The target was a bacterial polymerase nucleotidyl transferase domain-containing protein, possibly a single domain of it: MVKKKVIKIIKEFVGAVKKEGIRVDKVILYGSYAKGKEREDSDIDVAIISKDFGKDTVEEGEKLFVIAGDVNPRIEPLPISFNSYKKDLWVPLIYEIRKKGVELLV

The starting design was a 73-residue minibinder: SFEEVYARLQALRGRIETEDLTAEEYQGLYNEAKAIARRYIEENNVPKRHQNTLRLELWRTKLAAMERIAALQ

The site centred on a target helix bearing T57, V58, G61, E62, F65, V66, G69 and D70, together with a strand bearing E76, L78 and P79. Target loop residues D41, D43, P73 and R74 and helical residues P92 and L93 completed a surface of mixed hydrophobic and largely acidic patches. The binder faced it with helices 2 and 3.

Every structure and binding outcome here is a prediction drawn from a modelled interface, not a measurement. Each round mutated the best design so far, and only improvements were carried forward.

## Round 1: N52D

From what the model said, N52D likely enhanced binding. On binder helix 3, N52 had only grazed target V66, whereas the aspartate rested against it, and binder L58 gained contact with target F65. The closer fit may have outweighed the cost of placing a negative charge near target D70. The mutation was kept.

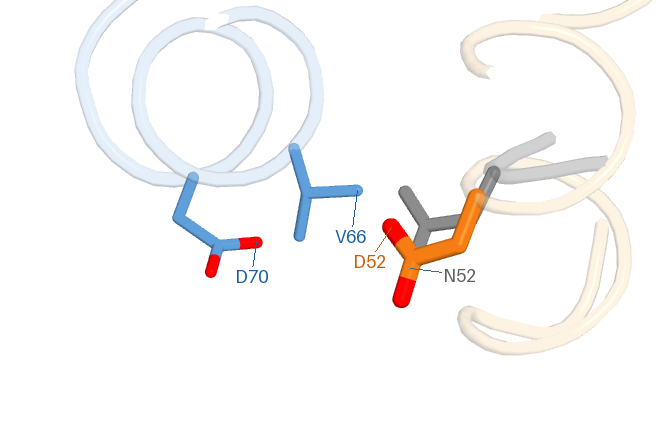
N52D beside target V66 and D70, with the old side chain in gray, the new one in orange and target residues in blue. Each close-up shows one of several predicted models, with close polar atoms joined by dashes; the text follows the consensus of the predictions, so the two can differ.

## Round 2: R55Y

The predicted outcome of R55Y was a less stable complex. The helix 3 arginine had lain against target F65 and G69, and tyrosine kept both while also reaching V66. The contacts alone did not explain the decline.

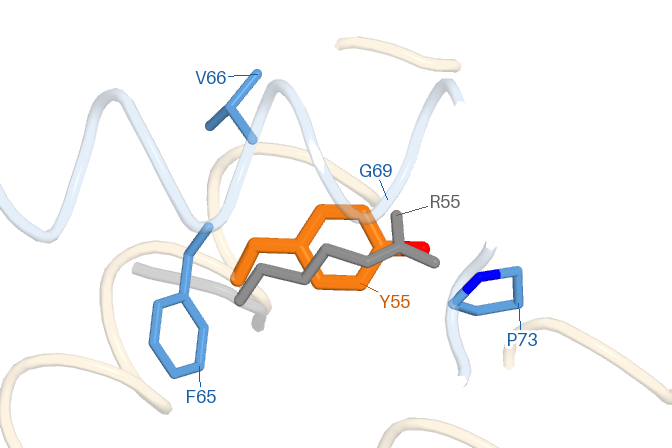
R55Y with target F65, V66, G69 and P73.

## Round 3: R38P

With R38P, the binder was expected to bind much less strongly. R38 on helix 2 had formed a salt bridge with target D43, despite lying near the like charge of target R74. The variant could not be placed reliably, so its contacts were unknown. Proline removes the charge and lacks a backbone amide hydrogen, so it may also have distorted the helix.

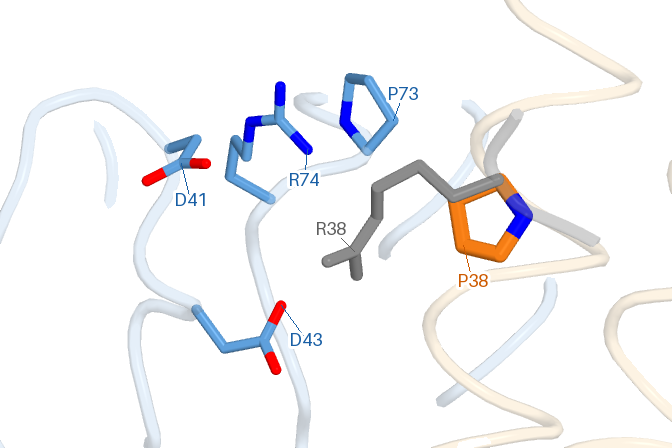
R38P laid onto the earlier design's pose, with target D41, D43, P73 and R74.

## Round 4: M66Y

Computed binding strength for the M66Y variant seemed far lower than for the best design so far. This helix 3 position traded its contact with target L78 for one with L93, and binder L58 lost touch with target F65. A flexible methionine probably fitted against the target strand in a way the rigid ring could not.

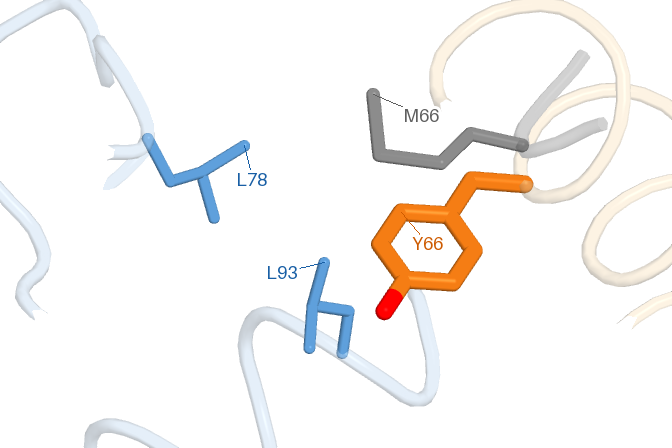
M66Y with target L78 and L93.

## Round 5: Y30G

The binder was modified through Y30G, and its predicted affinity fell sharply. The helix 2 tyrosine had leaned on target E76 and hydrogen-bonded to it, while glycine made no lasting contact. Binder L58 and Q73 also parted from target F65 and P92, respectively. Losing the side chain, along with glycine's poor helix propensity, may have loosened the wider interface.

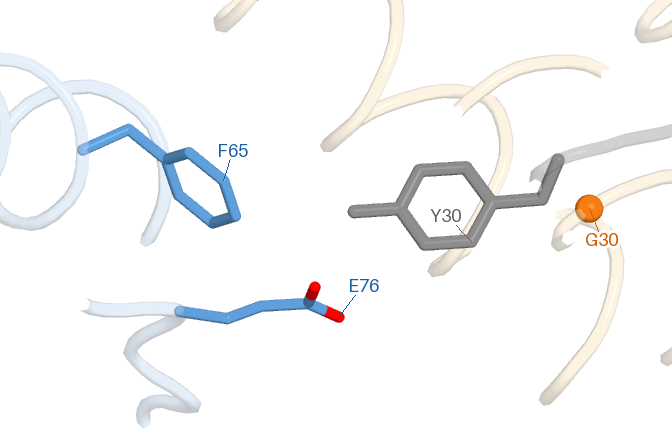
Y30G with target F65 and E76.

## Round 6: R38M

Taken on its own, R38M appeared to disfavor binding strongly in the model. Methionine touched target P73 but gave up the salt bridge to D43. Binder K34 settled against target D43, while binder L58 left target F65. Since methionine suits a helix well, the loss of positive charge beside an acidic loop was the likelier cause.

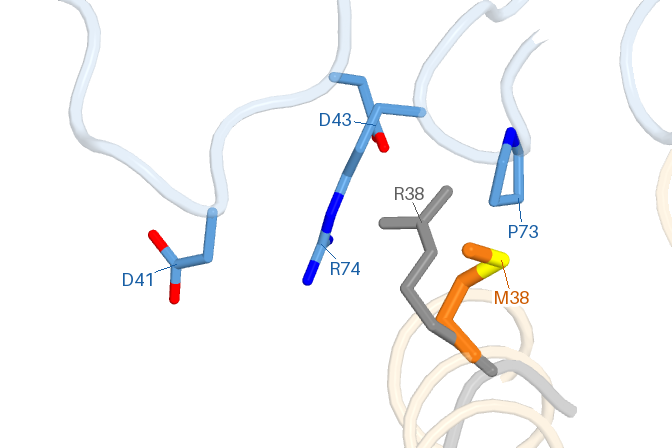
R38M with target D41, D43, P73 and R74.

## Round 7: L56I

According to the model, L56I likely enhanced binding. Leucine on helix 3 had contacted target E62, and isoleucine kept that contact while adding target V66. Branching closer to the backbone presumably put hydrophobic surface where the valine could meet it. L56I was carried forward alongside N52D.

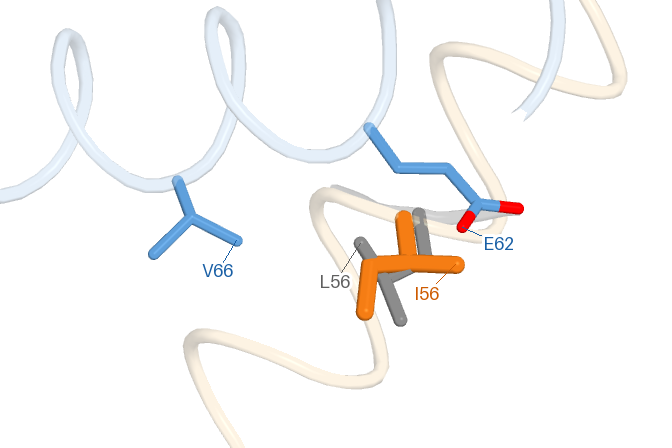
L56I with target E62 and V66.

## Round 8: K48Y

The computed outcome of K48Y was a destabilized complex. The helix 3 lysine had made a salt bridge with target D70, and tyrosine found no stable partner. The lost charge pair probably accounted for the decline.

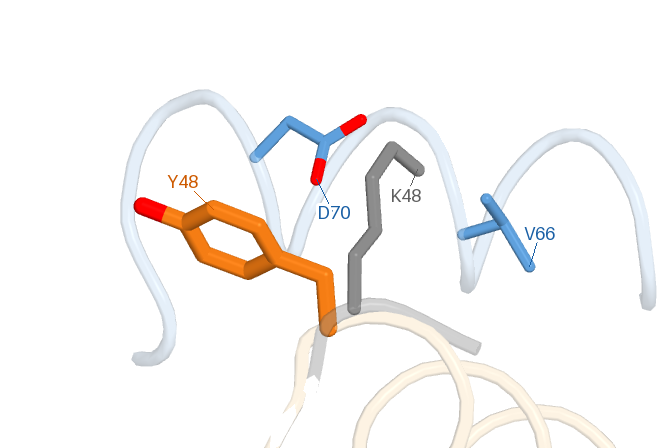
K48Y with target V66 and D70.

## Round 9: E42D

Once mutated by E42D, the binder was predicted to bind about as strongly as before. The helix 2 glutamate had only brushed target R74, and the shorter aspartate held no consistent contact. So marginal an interaction apparently mattered little, and E42 stayed.

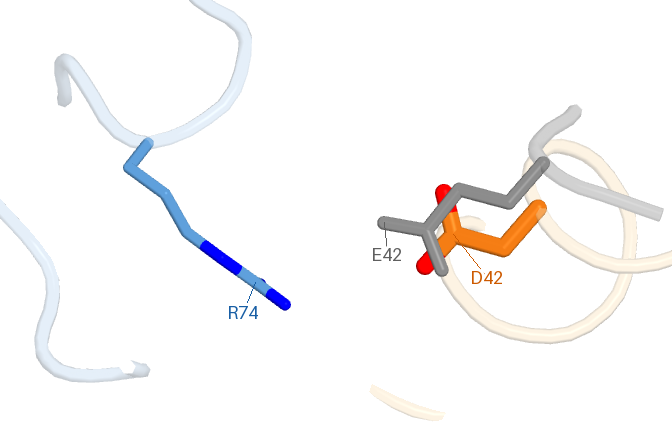
E42D with target R74.

## Round 10: W59M

Modelled binding for the W59M variant seemed far weaker than for the best design so far. From helix 3, the tryptophan had spanned target T57, V58, G61, E62, F65, L78 and P79, and hydrogen-bonded to the backbone of T57 and V58. Methionine reached only G61, E62 and F65. Binder L58 and K62 also lost target F65, although binder M66 gained target L93. The slimmer side chain apparently could not bridge the target's helix and strand.

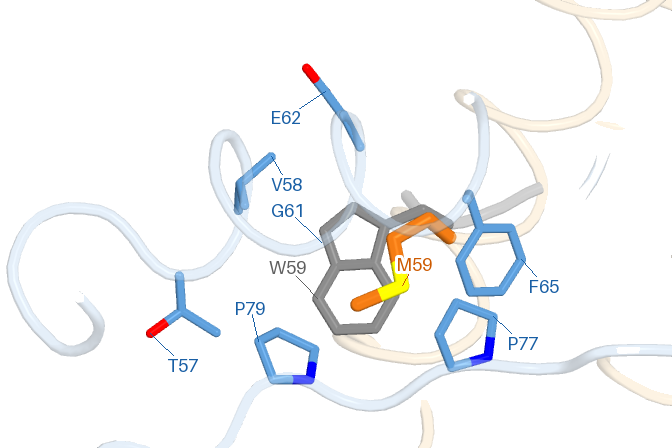
W59M with target T57, V58, G61, E62, F65, P77 and P79.

## Round 11: Q10K

The binder was changed through Q10K, and its predicted affinity held about steady. This position lay on helix 1, where neither glutamine nor lysine engaged the target, which probably explained the indifference. The mutation was not kept.

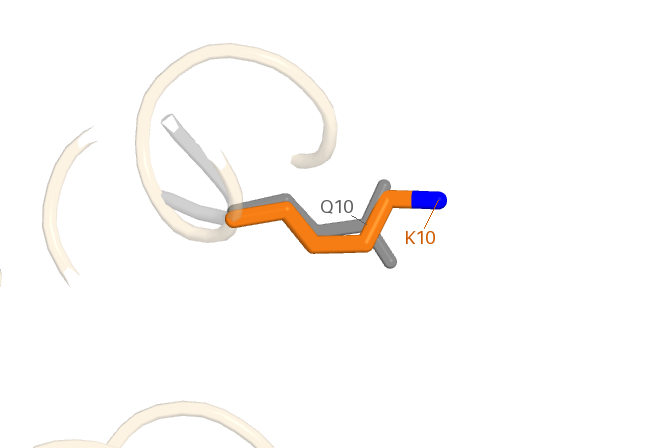
Q10K, with no target residue near enough to be drawn.

## Round 12: R55K

By itself, R55K appeared to disfavor binding in the prediction. Lysine preserved the charge and the contact with target F65 but no longer reached G69. Positive charge alone therefore seemed insufficient at this position.

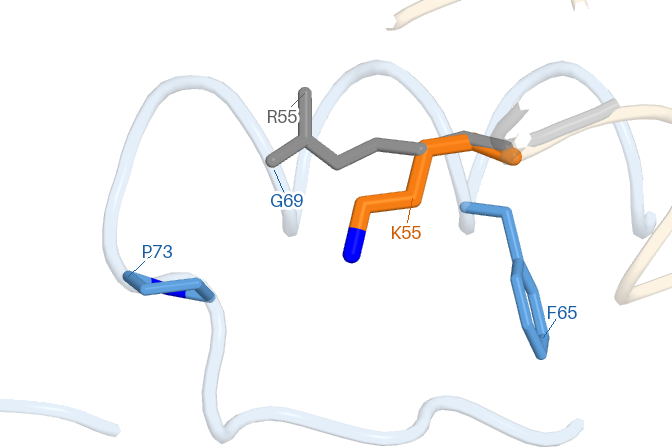
R55K with target F65, G69 and P73.

## Round 13: Y30K

From what the model said, Y30K likely diminished binding. A salt bridge to target E76 replaced the tyrosine's hydrogen bond and close fit, and binder K34 came to rest against target D43. However, binder W59 lost its hydrogen bond to the target T57 backbone and its nonpolar contact with V58. The tyrosine ring may have helped seat the rest of the interface, as the glycine variant had also suggested.

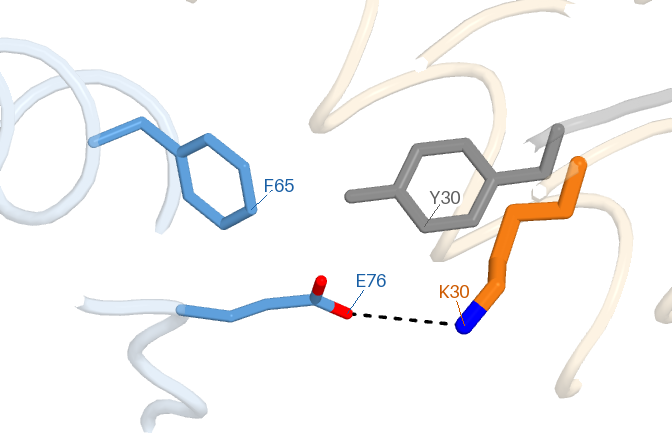
Y30K with target F65 and E76.

## Round 14: W59F

The predicted outcome of W59F was a greatly destabilized complex. Phenylalanine still met target V58, G61, E62, F65 and P79, but lost T57, L78 and the backbone hydrogen bonds. An aromatic ring seemed not to be enough without the indole's size and NH donor.

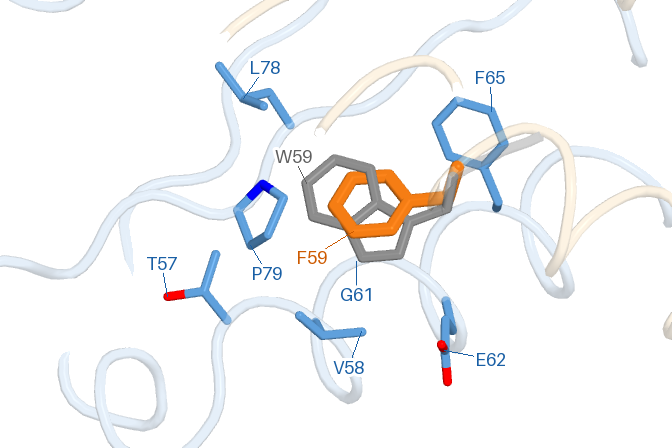
W59F with target T57, V58, G61, E62, F65, L78 and P79.

## Round 15: Q73W

Carrying Q73W, the binder was expected to hold the target about as strongly. Both glutamine and tryptophan lay against target P92 from the binder's C-terminal loop. The larger side chain found no new partner, and it was not adopted.

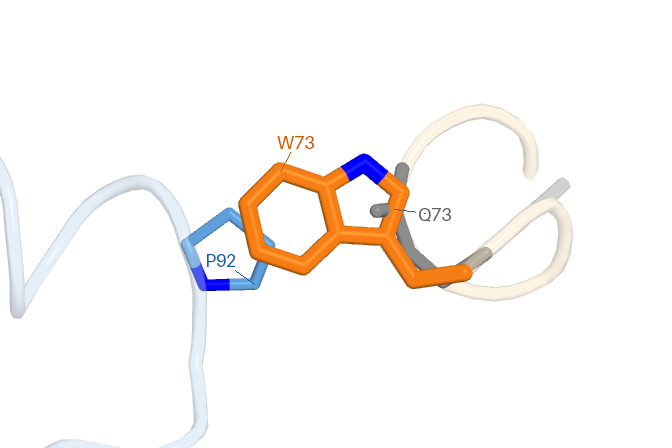
Q73W with target P92.

## Round 16: R55L

Predicted binding strength for the R55L variant seemed roughly level with the best design so far. Like lysine, leucine kept target F65 and lost G69, but this time binder Q51 gained a hydrogen bond to the G69 backbone. That bond may have compensated for the loss, and a charge at binder position 55 did not appear essential. R55 was retained.

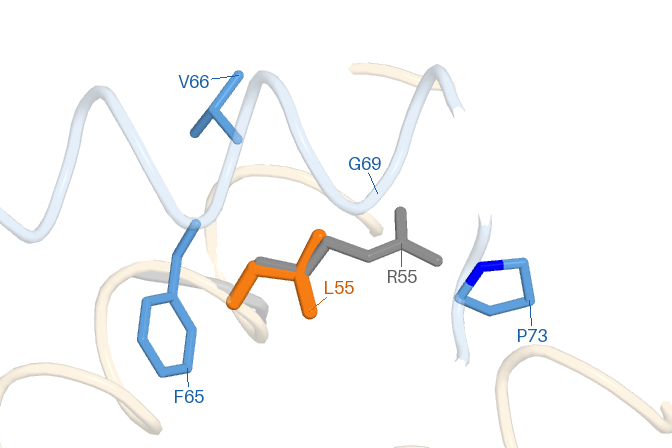
R55L with target F65, V66, G69 and P73.

## Round 17: R38K

The binder was modified through R38K, and its computed affinity was essentially unchanged. Arginine had paired with target D43 while pressing against the positively charged target R74. Lysine did neither and only skimmed target D41. Set beside proline and methionine, this suggested that a positive charge near the acidic loop mattered more than the specific salt bridge.

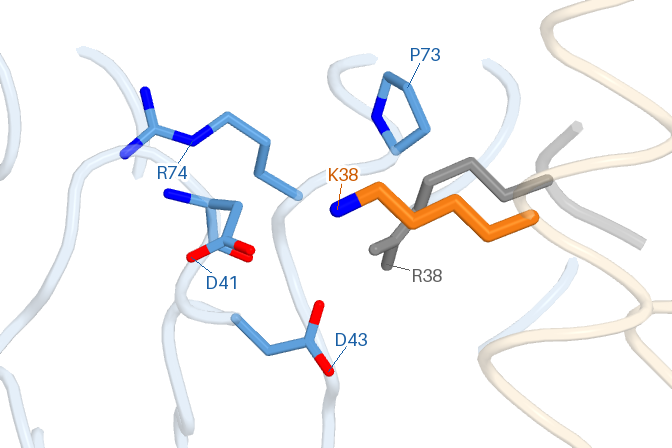
R38K with target D41, D43, P73 and R74.

## Round 18: W59Q

Taken on its own, W59Q appeared to disfavor modelled binding heavily. Glutamine kept only target G61, E62 and F65. Although its amide can donate hydrogen bonds, it did not reproduce those to the target T57 and V58 backbone, probably because it lacked the indole's reach and rigid shape.

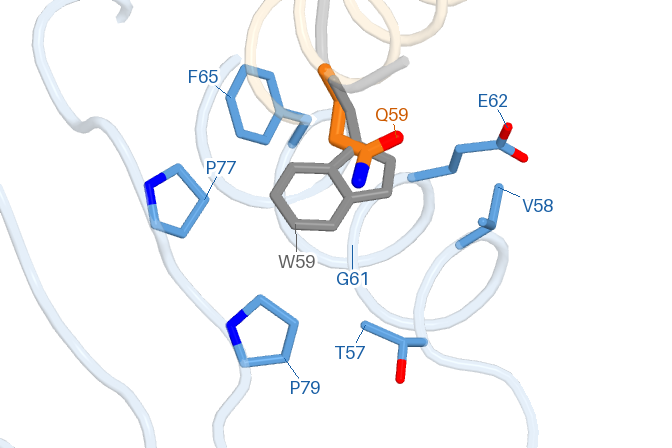
W59Q with target T57, V58, G61, E62, F65, P77 and P79.

## The resulting design

The best design overall carried N52D and L56I: SFEEVYARLQALRGRIETEDLTAEEYQGLYNEAKAIARRYIEENNVPKRHQDTLRIELWRTKLAAMERIAALQ

It was predicted to bind far better than the starting design, and its interface was modelled with confidence. Both mutations improved contact with target V66.

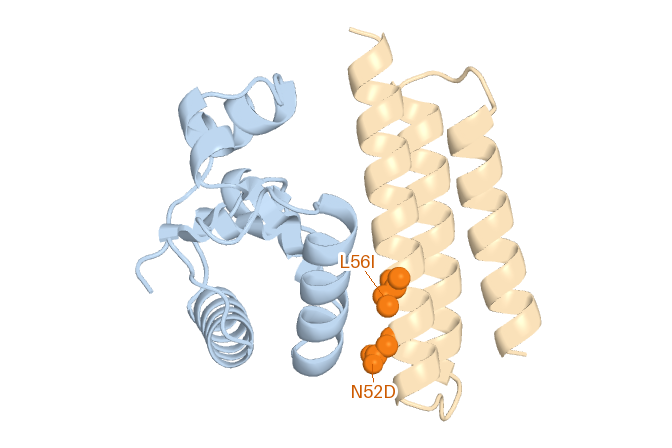
The whole final complex, with the target in pale blue, the binder in pale orange and the mutated side chains D52 and I56 as orange spheres.

## What this target wants from a binder

The predictions favored a tryptophan at binder position 59, spanning the target's helix and strand and hydrogen-bonding to the backbone at T57 and V58. Around it, they favored tyrosine at 30 against target E76, a flexible methionine at 66 against target L78, and aspartate at 52 and isoleucine at 56 against target V66.

The acidic parts of the site were best met by positive charge: arginine or lysine at binder position 38 near target D41 and D43, and lysine at 48 opposite target D70. Binder K34, R60 and K62 also formed salt bridges, though they were never varied. At binder position 55, arginine and leucine served about equally against target F65.

The predictions argued against smaller side chains at binder position 59, proline or methionine at 38, glycine or lysine at 30, lysine at 55, and tyrosine at 48, 55 or 66. The mutations tried at 10, 42 and 73 made little computed difference.